Student: What surface does this minibinder cover on its target, a DUF302 domain-containing protein from Pseudomonadota?

The target sequence is: MIQELHVQHVEHVTTQSFEKVVAAFEDAVGSIDEVGWPALPGSAHDEGEFRSRVEKHLGPSGFTRFLTLDHGDWLKLYGQDAKVMMYTLGNPLIAITMLRHDIRAGLNVPVRLVIYCDETSATTRLAYDVPSTLMSNIADEACLAAARSLDAKLAALAEQVTGTTA

The starting binder is: DFRALLNNSRKTDEPEVRYYASKVRRLLLETGGNVSRSTLEEAARAFAKSKDPEARAKGREFLADPGGFTEEELLEFAAFVAQFSSN

Folding the sequences together gives this model.
Amino acid sequence: MIQELHVQHVEHVTTQSFEKVVAAFEDAVGSIDEVGWPALPGSAHDEGEFRSRVEKHLGPSGFTRFLTLDHGDWLKLYGQDAKVMMYTLGNPLIAITMLRHDIRAGLNVPVRLVIYCDETSATTRLAYDVPSTLMSNIADEACLAAARSLDAKLAALAEQVTGTTA
Amino acid sequence: DFRALLNNSRKTDEPEVRYYASKVRRLLLETGGNVSRSTLEEAARAFAKSKDPEARAKGREFLADPGGFTEEELLEFAAFVAQFSSN
């Protein structure tokens, strides 16, 4: 089965340096990936312990990083001097509000986000796909309502980090 | 174990220093302590311009002879750089 979805792609454009935007993002978003997230659920004795440990690794935005991928680091091996950071970020305590209604949401939580430098315009860009539009094939209205709440939180983070609106 | 060294933090308001500190910290954690000379040279260029006198001196020391650092010296410099991360 192939299904076509209409997705909203968001890009914030700022004249702030790449390094400043990355620093602001990483100040706002925790780093649960540094404590071995894949093993964390198996080491928690119950829901309460799991919640407490997740909460300790959230940033002020209420998000944490699950993956940090520096594309620029390997691109220089191909002679390309590019500044590109890709992240996956989220919060299992938010993700459960979607996944409890439809596990197909699991493709799109944690969310993907990129920060990169556009050398032609000398601007820094922060981009992501709007979570609810990535889940537009889901019929469950409670799941979609939760996804729209995630949209708002992600937009607020992007605005705070870049000082811009899309 | 270099992880104990990564619990030490030094604050900076310099975004480029913080960016490279975060990058080196992440690489130390992911590789188990193996950060390339090329990456450390990039960090050193940022550190050599720092307002922090120790960061500036350490960055300049590395840039003077990047190829002359032993594996142990590379790890020590990487751990020093990582102290300036935003985490």

Tutor: It covers a largely helical surface with some strand, rich in acidic side chains and including a small hydrophobic patch. The binder meets it mainly through its second helix. All structures and outcomes here are computed, so they are plausible but untested by experiment. Each variant is built from, and compared with, the best design so far, called the template.

Student: What do E42D and S86R do together?

Tutor: Predicted binding is about the same. The shorter Asp42 keeps the salt bridge to target Lys76, and Arg86, in a binder loop, adds one to target Asp27 where serine has no lasting contact. Neither replacement is kept.

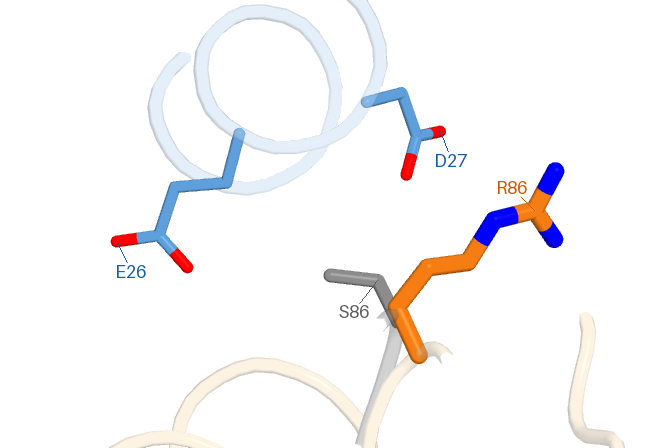
S86R is shown beside target Glu26 and Asp27, with the old side chain gray, the new one orange and target residues blue. Throughout, dashed lines are the polar contacts of just the one model drawn; the text counts only contacts that most of the models share.

Student: How about Y19R?

Tutor: The modelled interface deteriorates, so the template stays. Binder Tyr19, in the second helix, rests against target Phe18, Glu19 and Val22. The variant has no reliable placement, but a charged group is probably a poor substitute for a ring on this partly hydrophobic patch.

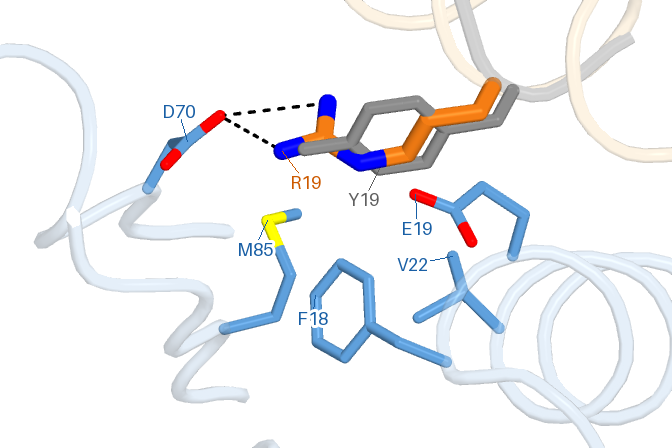
Y19R is shown with target Phe18, Glu19, Val22, Asp70 and Met85.

Student: And A64G, in the fourth helix?

Tutor: There is no clear predicted gain or loss. Neither residue makes a lasting target contact. Elsewhere, binder Glu42 comes near the similarly charged target Asp73, at no evident cost. The template keeps alanine.

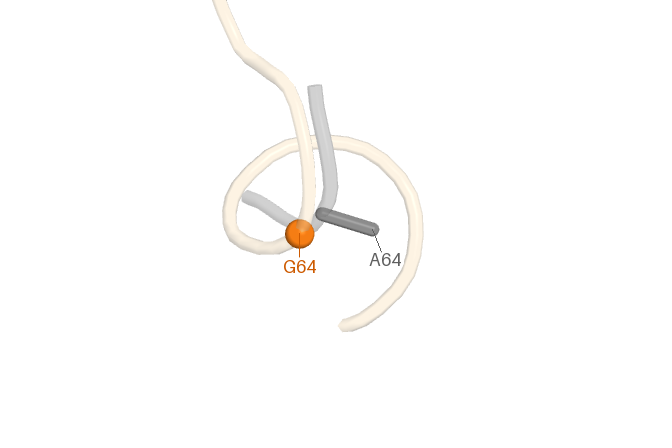
A64G is shown, with no target residue near enough to draw.

Student: What happens with E41I?

Tutor: The modelled interaction is essentially unchanged, and the replacement is dropped. This third-helix position does not engage the target, whether acidic or hydrophobic.

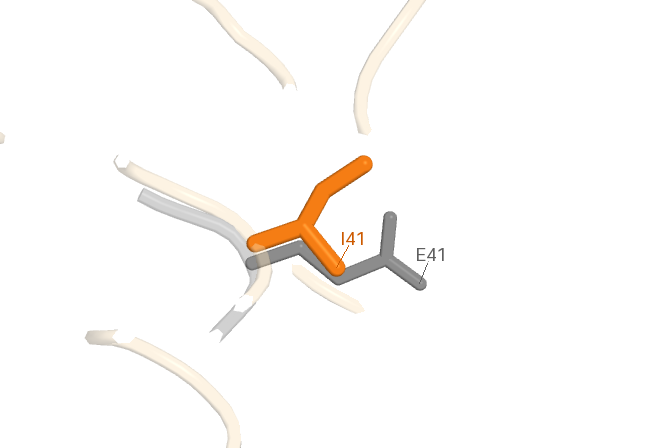
E41I appears with no target residue in range.

Student: What about R18H with S86R?

Tutor: That pair is predicted to destabilize the complex and is discarded. Binder Arg18 lies against target Ala23 and pairs with Asp27. The variant's contacts are uncertain, but histidine, shorter and mostly neutral, would struggle to keep that bridge. Since S86R is tolerated alongside E42D, R18H is the likelier cause, though it is not tested alone.

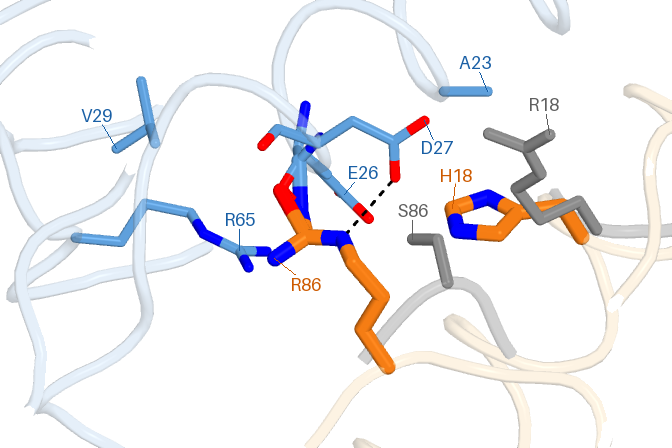
R18H and S86R are shown with target Ala23, Glu26, Asp27, Val29 and Arg65.

Student: And R26T with E42W?

Tutor: Predicted binding is far weaker, so the template stands. There, binder Arg26 touches Thr68 and bridges to Asp70 on a target strand, while binder Glu42 pairs with target Lys76. The variant cannot be placed reliably. Neither new side chain is charged, so lost salt bridges are a plausible cause, but the two effects cannot be separated.

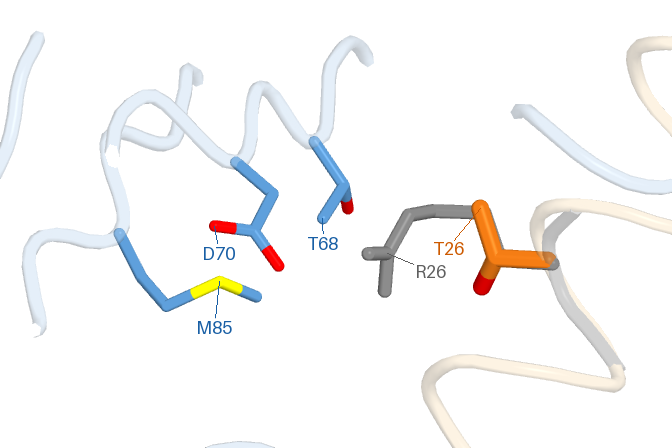
R26T, overlaid on the template's pose, is shown with target Thr68, Asp70 and Met85.

Student: What does L29R do?

Tutor: The modelled interface holds level. Both side chains lean on target Glu34, and arginine adds a hydrogen bond to the backbone of target Asp33. The contacts don't explain why this brings no benefit. Leucine stays.

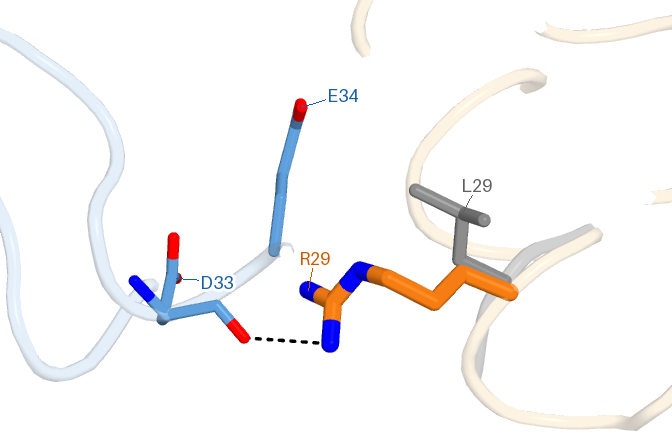
L29R is shown beside target Asp33 and Glu34.

Student: How do P15Y and L27Y fare?

Tutor: The modelled interface improves, and this variant becomes the template. Binder Pro15 touches only target Lys20, whereas Tyr15 spreads across Glu19, Lys20 and Ala23. Further along the second helix, Leu27 merely grazes target Asp73, while Tyr27 rests on it and forms a hydrogen bond. Broad rings and a hydroxyl plausibly fit this surface better, though neither replacement can take sole credit.

Elsewhere, binder Tyr19 and Ser86 gain hydrogen bonds to target Asp70 and Glu26, respectively. Binder Glu16 no longer sits close to the like charge of target Glu19, although binder Glu42 approaches target Asp73.

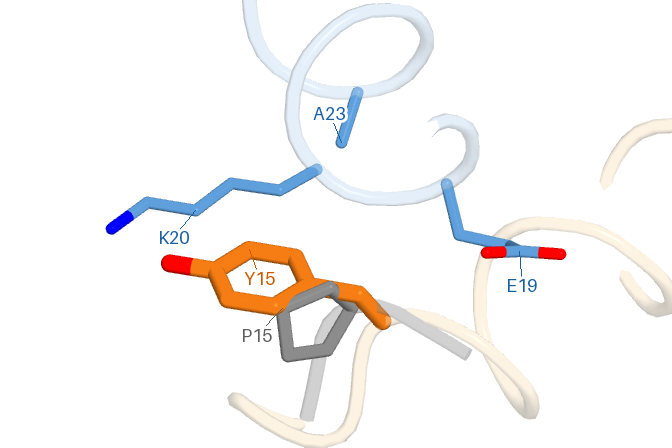
P15Y is shown with target Glu19, Lys20 and Ala23.

Student: What follows from Y15L with R25K?

Tutor: A large predicted loss, and neither is carried forward. The template's Tyr15 covers target Glu19, Lys20 and Ala23, and its Arg25 pairs with target Glu34. No trustworthy arrangement emerges for the variant. Leucine may cover less surface, and lysine keeps the charge but lacks arginine's reach and forked tip. Either could matter.

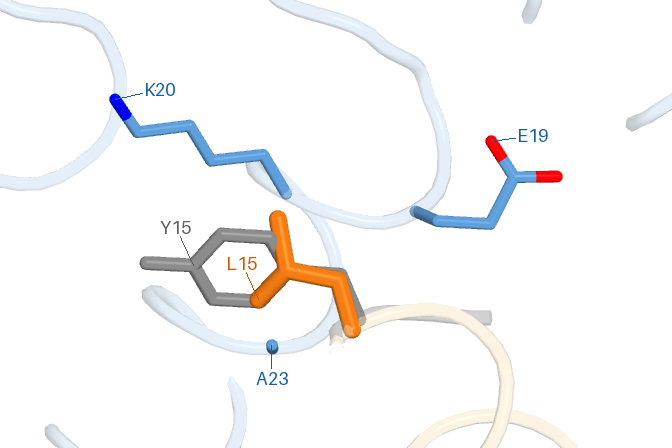
Y15L is shown against target Glu19, Lys20 and Ala23.

Student: And S22R?

Tutor: The modelled interaction gets much stronger, making this the template. Binder Ser22 forms a hydrogen bond with target Glu26. Arg22 instead lies along Glu26, donates a hydrogen bond to the backbone of target Ala23 and forms a salt bridge with target Asp27. Its length and positive charge appear well suited to this acidic stretch.

Binder Asn87 also settles against target Asp27, and binder Glu42 is no longer close to target Asp73. The predicted gain comes even though binder Tyr15 loses touch with target Ala23 and binder Tyr19 loses its hydrogen bond to target Asp70.

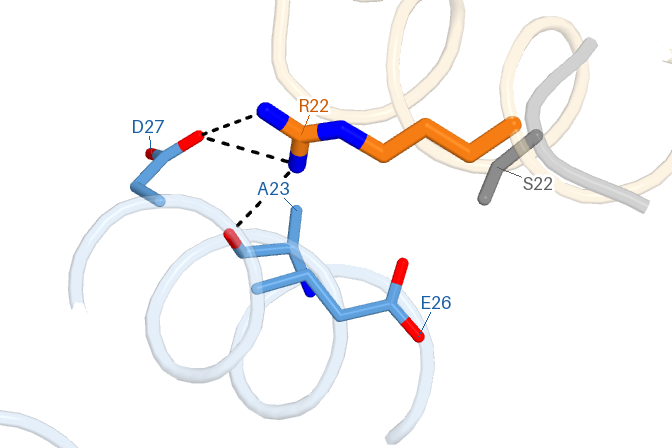
S22R is shown with target Ala23, Glu26 and Asp27.

Student: What about Y19R combined with Y20N?

Tutor: The modelled interface deteriorates sharply, and both are dropped. Binder Tyr19 covers target Phe18, Glu19 and Val22, while binder Tyr20 only brushes Glu19. The new contacts are too uncertain to describe. Y19R alone is already unfavorable on the starting design, so it probably contributes, but Y20N may too.

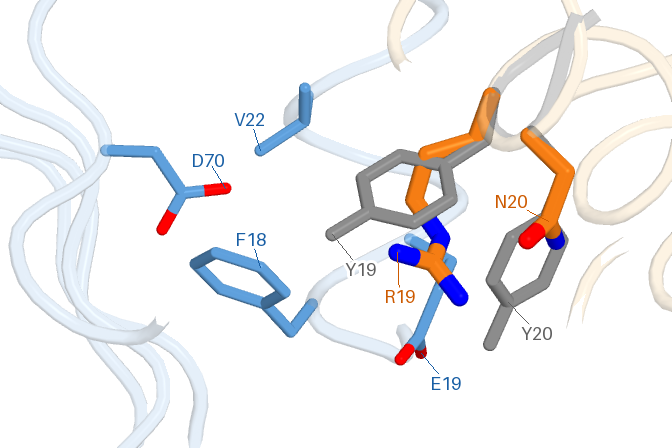
Y19R and Y20N, overlaid on the template's pose, are shown with target Phe18, Glu19, Val22 and Asp70.

Student: And Y19E with R22N?

Tutor: Predicted binding is much weaker, leaving the template in place. With no dependable pose, the reasons are inferences. Glutamate removes the ring from target Phe18 and Val22 and could put negative charge near target Glu19. Asparagine cannot reproduce the salt bridge from binder Arg22 to target Asp27.

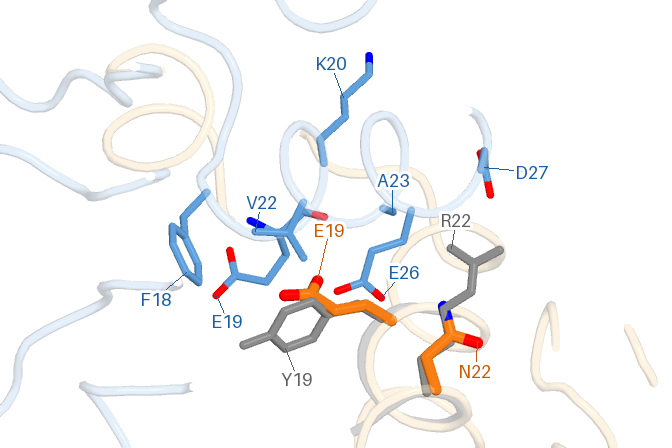
Y19E and R22N, overlaid on the template's pose, are shown with target residues including Phe18, Glu19, Val22, Glu26 and Asp27.

Student: What does S38D do?

Tutor: It leaves predicted binding about where it is and is not adopted. Neither side chain at this third-helix position holds a target contact. Binder Asn87 loses touch with target Asp27, suggesting that this contact matters little.

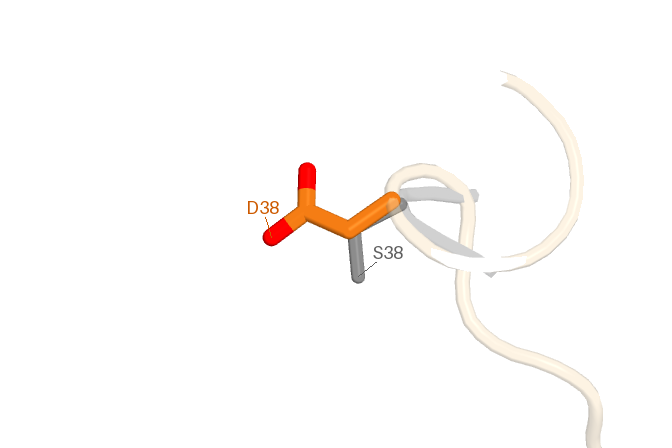
S38D is shown, with no target residue nearby.

Student: How about A4E with Y20W?

Tutor: The complex is predicted to be about as stable as before, so the template stays. Position 4, in the binder's first helix, engages the target in neither form. Trp20 gives up tyrosine's glancing contact with target Glu19, apparently without penalty.

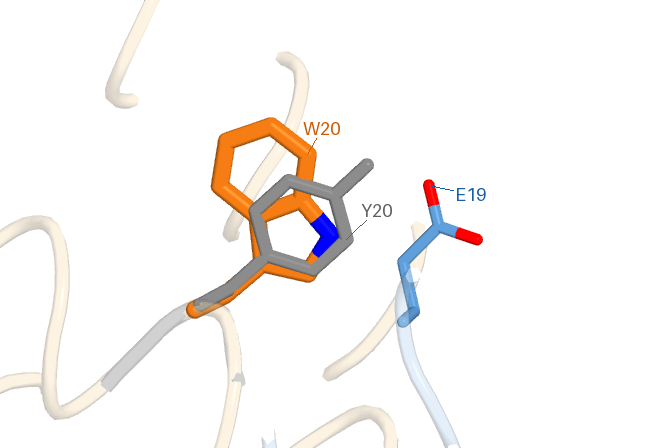
Y20W is shown near target Glu19.

Student: And Y15N with R22N?

Tutor: The modelled interaction gets far weaker, and the variant is set aside. Binder Asn15 still touches target Lys20 but loses Glu19. Binder Asn22 forms a hydrogen bond with target Glu26, as serine does, but lacks arginine's links to target Ala23 and Asp27. Binder Arg18 and Ser86 make new contacts with Asp27 as binder Asn87 leaves it, which seems not to compensate. Either shortened side chain could account for the loss.

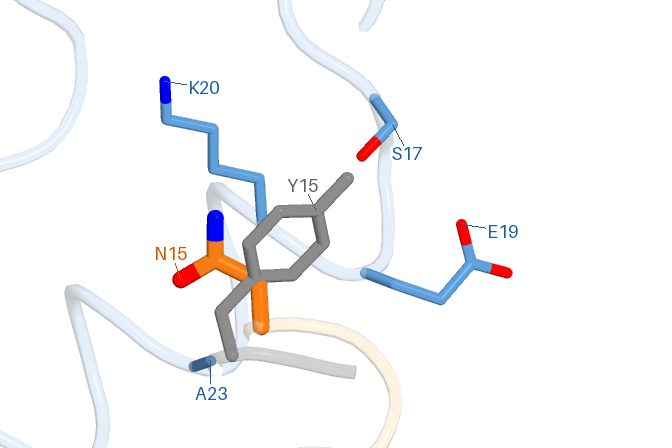
Y15N is shown with target Ser17, Glu19, Lys20 and Ala23.

Student: Which design is best overall?

Tutor: The one carrying P15Y, S22R and L27Y, whose predicted binding is far stronger than the starting binder's and whose interface is modelled with confidence.

Its sequence is: DFRALLNNSRKTDEYEVRYYARKVRRYLLETGGNVSRSTLEEAARAFAKSKDPEARAKGREFLADPGGFTEEELLEFAAFVAQFSSN

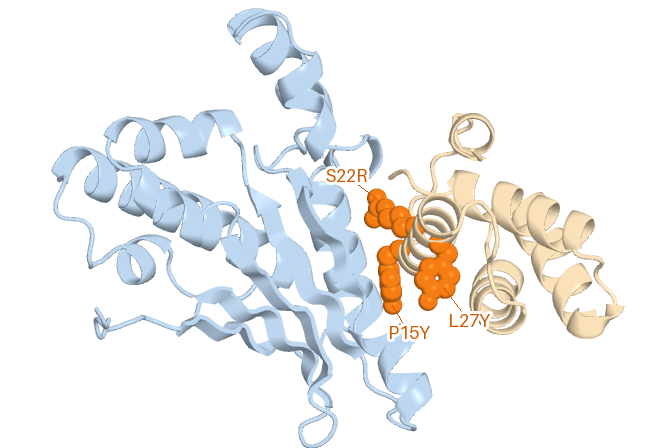
The final complex shows the target in pale blue and the binder in pale orange, with the P15Y, S22R and L27Y side chains as orange spheres.

Student: So what does this target want from a binder?

Tutor: The predictions favor a helix presenting aromatic rings and long, positive side chains. The clearest evidence, from single replacements, supports arginine at binder position 22, reaching target Ala23, Glu26 and Asp27, and tyrosine at 19, over target Phe18 and Val22. Tyrosines at 15 and 27 are favored as a pair, the first against target Glu19 and Lys20, the second against Asp73.

Around these, binder Arg18, Lys23, Arg25 and Arg26 pair in the final model with target Asp27, Asp73, Glu34 and Glu26, respectively, and binder Glu42 meets target Lys76, though their individual contributions are less certain.

The predictions argue against charged residues at binder position 19, and against combinations that shrink Tyr15 or shorten the arginines at 18, 22, 25 and 26. Extra arginines at 29 or 86 offer no clear predicted gain, and neither do the replacements away from the interface.